# Interface substitutions in a nanobody designed against RsfS

The target is the ribosomal silencing factor RsfS from Candidatus Edwardsbacteria.

Target sequence: MVSPGQQLAREIAHLTLNKKAFDVTVLDVRGLSTAADFFVIASGATDIQIRAIRRAIEEGLQPKGIKALHIEGEKTASWLLMDYVDVVVHIMQPRVRDYYNLEALWGDAPREEVKD

Starting nanobody, numbered sequentially along the chain: QVQLQESGGGTVQPGGSLKLSCSAAPESFSRLVTVGWFRQAPGQEREFVAGILLPVGYTYYADSVKGRFTISRDNAMNAVYLQMNSVKAEDTAVYYCAAAEKVVEAFLVSGYAYWGQGTQVTVSS

All structures are predicted, and every statement about binding rests on scoring their interfaces rather than on measurement.

## 1. L53I/V56P/F107G

The triple substitution L53I/V56P/F107G scores below the starting design. Originally, Leu53 and Val56 in the binder's CDR2 loop both lie against target Trp79, with Val56 also reaching target Glu72 and Leu81, while Phe107 in CDR3 rests on target Thr34. The variant cannot be placed reliably on the target, and the loss cannot be assigned to any one change. The starting sequence remains the working design.

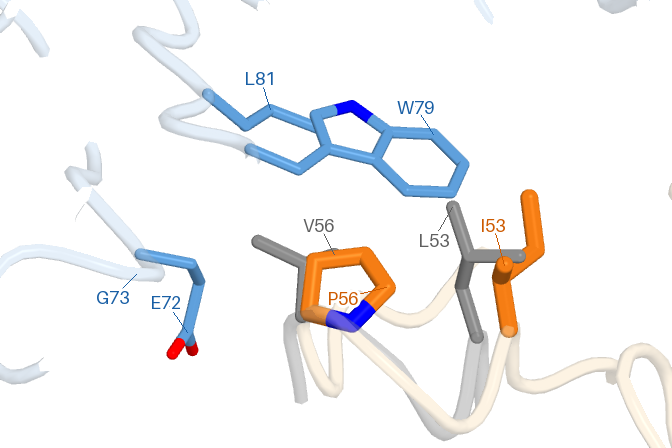
V56P and L53I, with old side chains in gray, new ones in orange, and target Glu72, Gly73, Trp79 and Leu81 in blue. Only one of the repeated predictions is pictured each time, with dashes for its possible hydrogen bonds; the text counts only contacts that most of the models share.

## 2. L53Y

L53Y is predicted to weaken binding. Binder Leu53 offers a compact, nonpolar surface to the indole ring of target Trp79, whereas the tyrosine variant yields no dependable model of the complex. The larger, more rigid ring may fit poorly beside the indole, and leucine is retained.

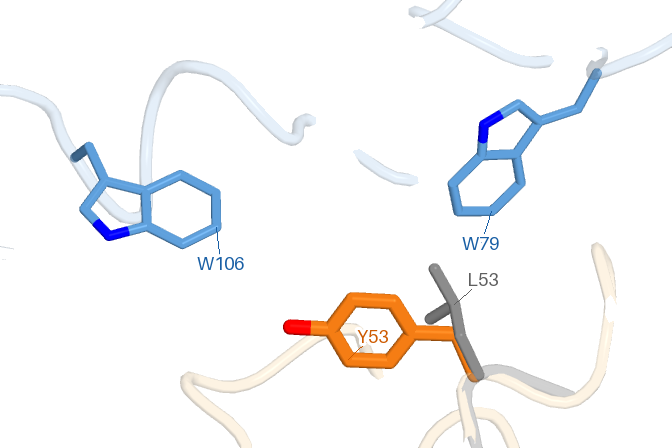
L53Y beside target Trp79 and Trp106.

## 3. V56F

With V56F, predicted binding is reduced. Binder Val56 sits among target Glu72, Trp79 and Leu81, and replacing it with phenylalanine leaves the binding mode uncertain. Both side chains are hydrophobic, so size or shape is the likelier difficulty. The working design stays as it is.

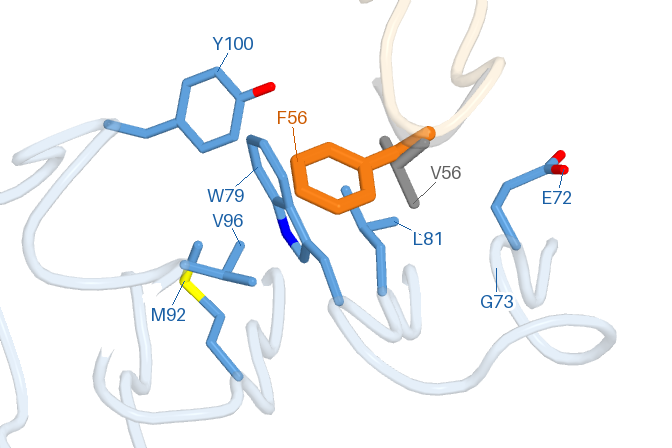
V56F laid onto the earlier design's pose, among target residues including Glu72, Trp79, Leu81 and Tyr100.

## 4. V56I

The V56I design is predicted to bind far more tightly. Binder Ile56 keeps the valine's contacts with target Glu72, Trp79 and Leu81, and extends to Gly73. Isoleucine shares valine's branching at the β-carbon but is one carbon longer, which probably lets it fill spare room without the bulk of phenylalanine. This becomes the working design.

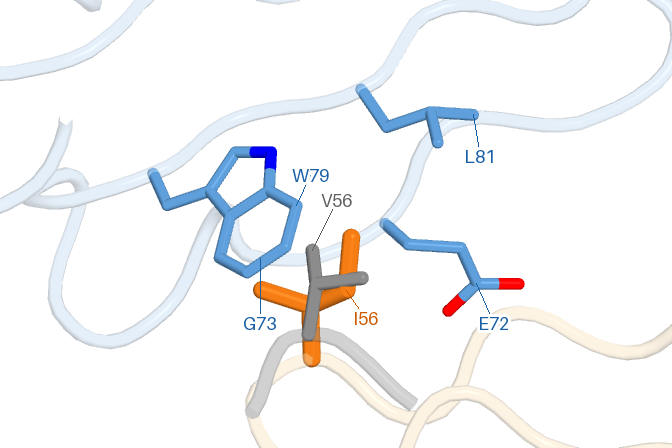
V56I with target Glu72, Gly73, Trp79 and Leu81.

## 5. G57L

G57L scores below the working design and is set aside. Binder residue 57 only grazes target Glu72, whether it is glycine or leucine, so the contacts do not explain the result. One possibility is that CDR2 needs a backbone conformation here that glycine adopts more easily than other residues.

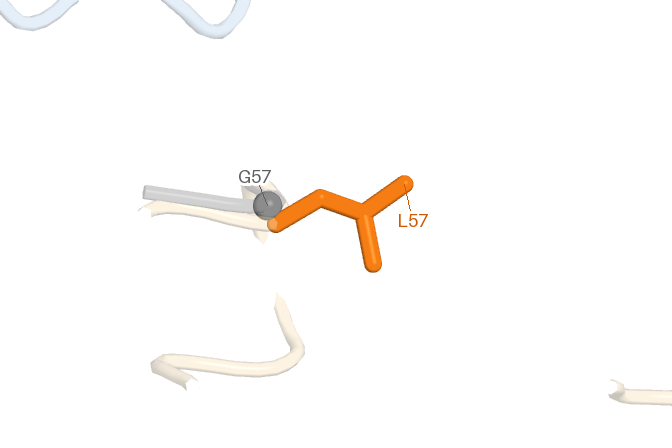
G57L, with no target residue near enough to be drawn.

## 6. Y58V

Predicted binding is greatly reduced by Y58V. Binder Tyr58 lies against target Glu72, Leu81 and Asp83 and forms a hydrogen bond to Asp83; with valine, no reliable complex emerges. Valine has neither the reach of the ring nor its hydroxyl group, and either loss could matter. Tyrosine stays.

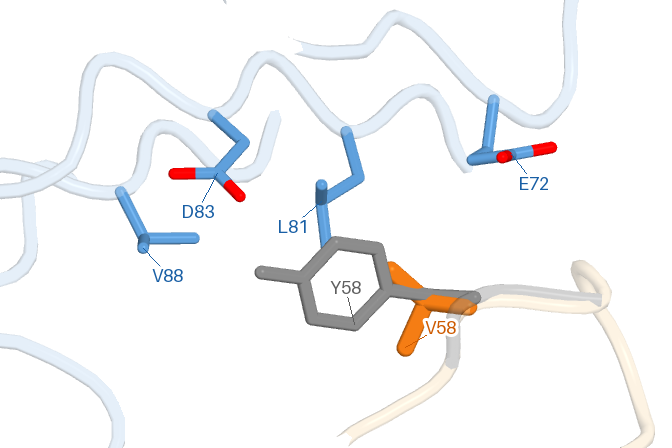
Y58V with target Glu72, Leu81, Asp83 and Val88.

## 7. I56M/G57R/Y60L

Together, I56M/G57R/Y60L score far below the working design and are discarded. They alter binder Ile56, on the patch around target Trp79 and Leu81, its neighbor Gly57, and binder Tyr60, which meets target Ala35. The variant's position on the target is unresolved. A flexible methionine may fill the patch less well than isoleucine, but its effect cannot be separated from the others.

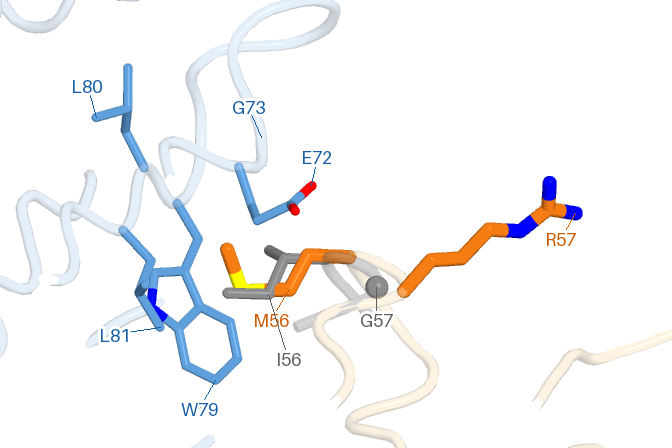
I56M and G57R near target Glu72, Gly73, Trp79, Leu80 and Leu81.

## 8. G57S

The G57S design is predicted to bind more weakly. Binder Ser57 makes the same marginal contact with target Glu72 as glycine, so the interface again offers no explanation. That a small polar residue and a larger nonpolar one both lose ground suggests a backbone preference for glycine, which is kept.

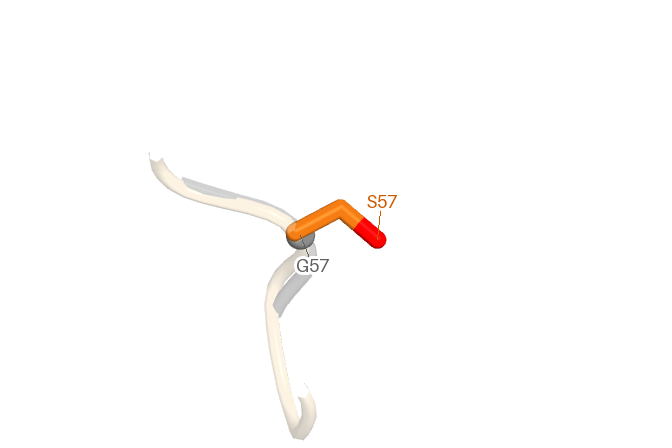
G57S, with no target residue within drawing distance.

## 9. T34S/I56V/S110G

T34S/I56V/S110G is predicted to weaken binding sharply and is not adopted. Binder Thr34 and Ser110 have no persistent contact with the target, while I56V removes the isoleucine that reaches target Gly73. Given design 4, that reversal probably accounts for much of the loss. However, the starting design has a defined binding mode with Val56 and this variant does not, so the other substitutions may also contribute.

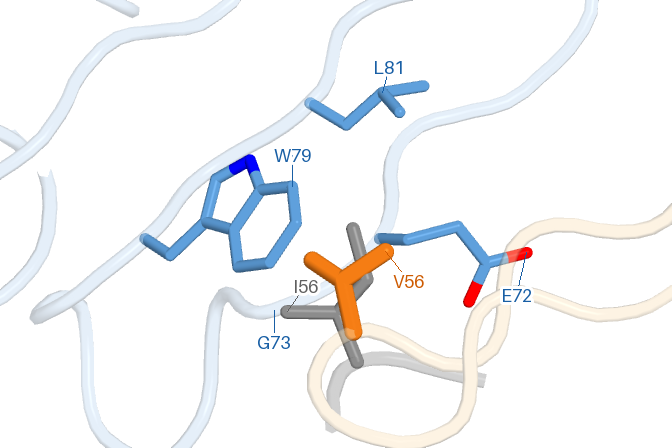
I56V with target Glu72, Gly73, Trp79 and Leu81.

## 10. Y58F/E105V/F107L

The combination Y58F/E105V/F107L scores far below the working design, which is retained. Binder Tyr58 loses the hydroxyl available to target Asp83, and binder Glu105 loses the carboxylate that hydrogen bonds to target Ser33 and the backbone of Thr34. Binder Phe107, also on target Thr34, becomes smaller. The resulting complex is too uncertain to interpret; the removal of polar groups is a plausible cause, although no substitution is isolated.

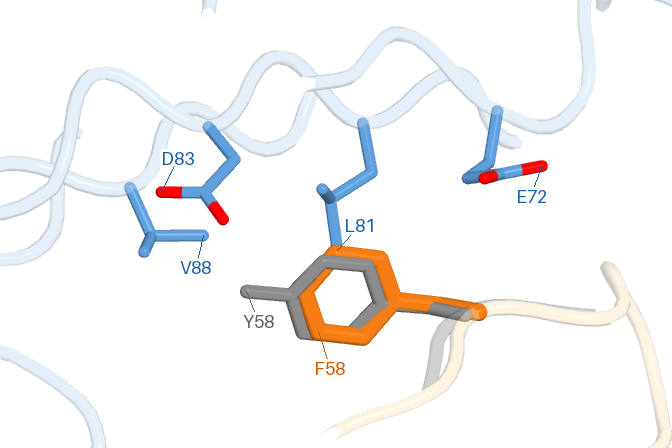
Y58F laid onto the earlier design's pose, with target Glu72, Leu81, Asp83 and Val88.

## 11. A106P

Predicted binding is improved by A106P. Neither alanine nor proline at binder position 106 touches the target consistently, so direct contacts do not account for the gain. Proline restricts backbone rotation and may help hold CDR3 in a suitable shape. The substitution joins V56I in the working design.

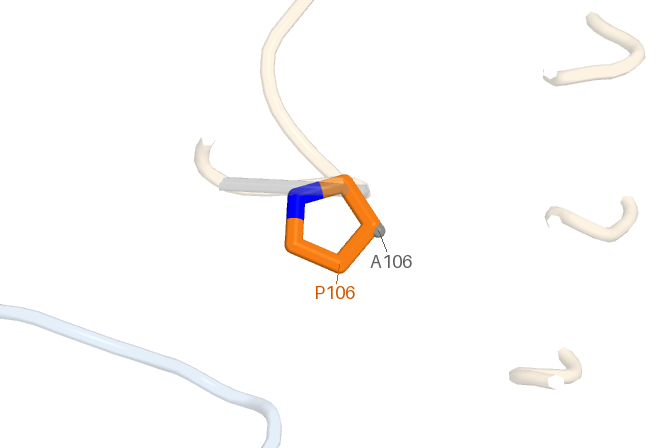
A106P, with no target residue close enough to appear.

## 12. V103Y/E105D/F107G

V103Y/E105D/F107G is predicted to strengthen binding, and all three substitutions are carried forward. Binder Val103 contacts target Tyr100 and Leu102, whereas Tyr103 lies against target Leu102, Leu105 and Trp106, a nonpolar surface well suited to an aromatic ring. Binder Asp105 preserves the glutamate's hydrogen bonds to target Ser33 and the Thr34 backbone, and gains further hydrogen bonding and packing with Thr34.

Binder Gly107 replaces the phenylalanine's packing with a hydrogen bond from its own backbone to target Thr34. Nearby, binder Pro106 now meets target Ala35, and binder Leu108 meets target Thr34. The smaller residues at 105 and 107 may let CDR3 settle closer to this target loop, but the gain belongs to the set. Indeed, F107G also occurs in design 1, which scores lower with different partners.

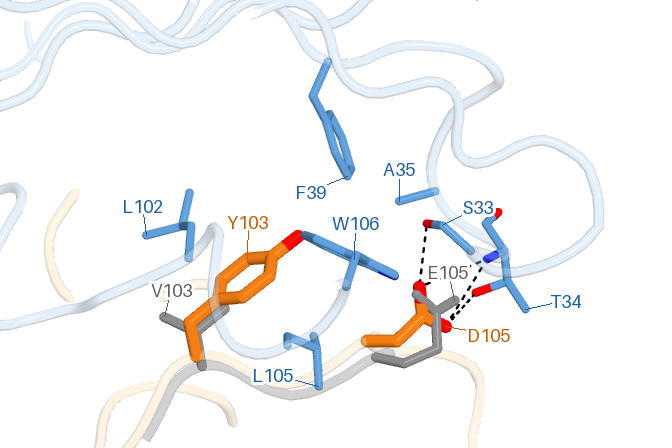
E105D and V103Y among target residues including Ser33, Thr34, Leu102, Leu105 and Trp106.

## 13. G107R

With G107R, the nanobody is predicted to bind far more weakly. Binder Gly107 approaches target Thr34 through its backbone, and the arginine variant has no trustworthy placement. Earlier designs accommodate phenylalanine here, so the difficulty may be a lack of room in the remodelled loop, or arginine's charge. Glycine remains in the working design.

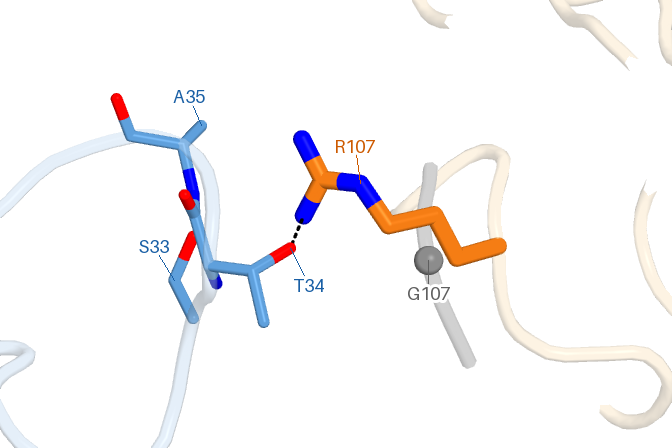
G107R beside target Ser33, Thr34 and Ala35.

## 14. Y103M

Y103M scores below the working design. Binder Met103 still touches target Leu102 and picks up Trp79, but gives up the tyrosine's contacts with target Leu105 and Trp106. A broad ring appears to cover this surface better than a slender, flexible chain, and tyrosine is kept.

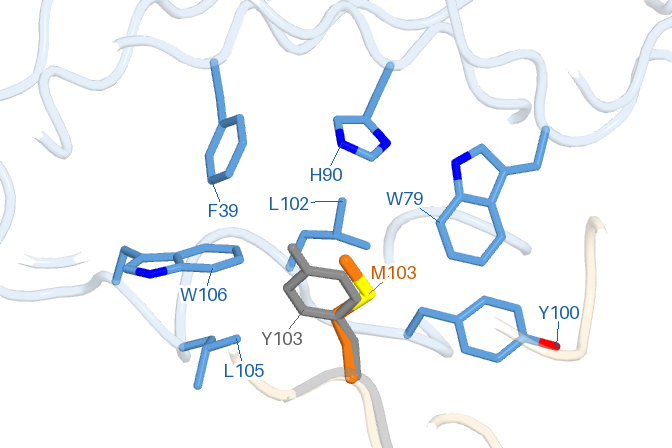
Y103M among target residues including Trp79, Leu102, Leu105 and Trp106.

## 15. G57N/D105Q/P106Q

For G57N/D105Q/P106Q, predicted binding is greatly reduced, and none of the changes is kept. The binder loses Gly57, the short Asp105 carboxylate that engages target Ser33 and Thr34, and the Pro106 ring next to target Ala35. No convincing arrangement of the complex is found. Altered loop shape and hydrogen bonding could both contribute, in proportions this design cannot reveal.

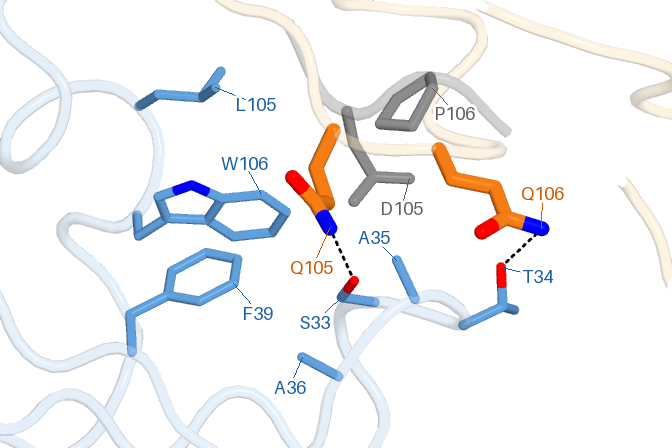
D105Q and P106Q near target residues including Ser33, Thr34, Ala35 and Phe39.

## 16. I56T

I56T is predicted to weaken binding substantially, so isoleucine stays. In the working design, binder Ile56 contacts target Gly73, Trp79 and Leu81, whereas Thr56 retains only Trp79. Threonine is also β-branched, but it is shorter and carries a hydroxyl group, which suggests that this site rewards nonpolar volume rather than branching alone.

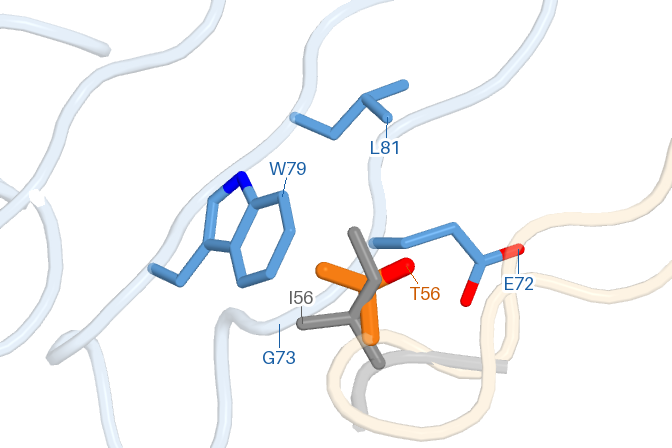
I56T with target Glu72, Gly73, Trp79 and Leu81.

## The final design and the preferences of RsfS

The best design overall is design 12, which carries V56I/V103Y/E105D/A106P/F107G. It scores far above the starting nanobody, and its interface is predicted with moderate confidence.

Final sequence: QVQLQESGGGTVQPGGSLKLSCSAAPESFSRLVTVGWFRQAPGQEREFVAGILLPIGYTYYADSVKGRFTISRDNAMNAVYLQMNSVKAEDTAVYYCAAAEKYVDPGLVSGYAYWGQGTQVTVSS

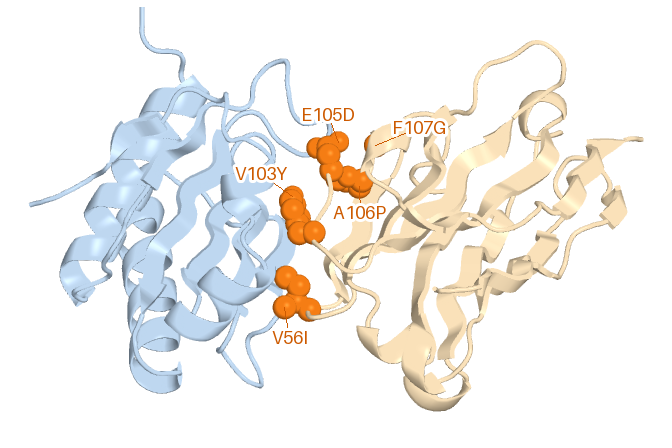
The whole final complex, with the target in pale blue, the binder in pale orange and the side chains that differ from the start as orange spheres.

The predictions favor a binder that covers target Trp79 and Leu81 with closely fitted, nonpolar CDR2 side chains. The clearest preference is for isoleucine at binder position 56, where valine appears too small, phenylalanine too bulky and threonine too short and polar. Leucine is preferred to tyrosine at binder position 53, and Tyr58 supplies both a ring for packing and a hydrogen bond to target Asp83. Binder Val33 and Pro55 against target Tyr100, and binder Tyr60 against target Ala35, extend the interface, although none is varied alone.

In CDR3, the predictions favor an aromatic residue at 103, facing target Leu102, Leu105 and Trp106, together with the compact binder segment Asp105, Pro106 and Gly107 along target Ser33 to Ala35. The support for aspartate comes only from combined substitutions. Binder Gly57 and Pro106 are each favored even with little direct contact, possibly through loop shape. The changes to avoid, on this computed evidence, are adding a side chain at 57, placing arginine at 107, trading the rings at 58 and 103 for smaller nonaromatic groups and, less certainly, removing the polar groups that meet target Ser33, Thr34 and Asp83.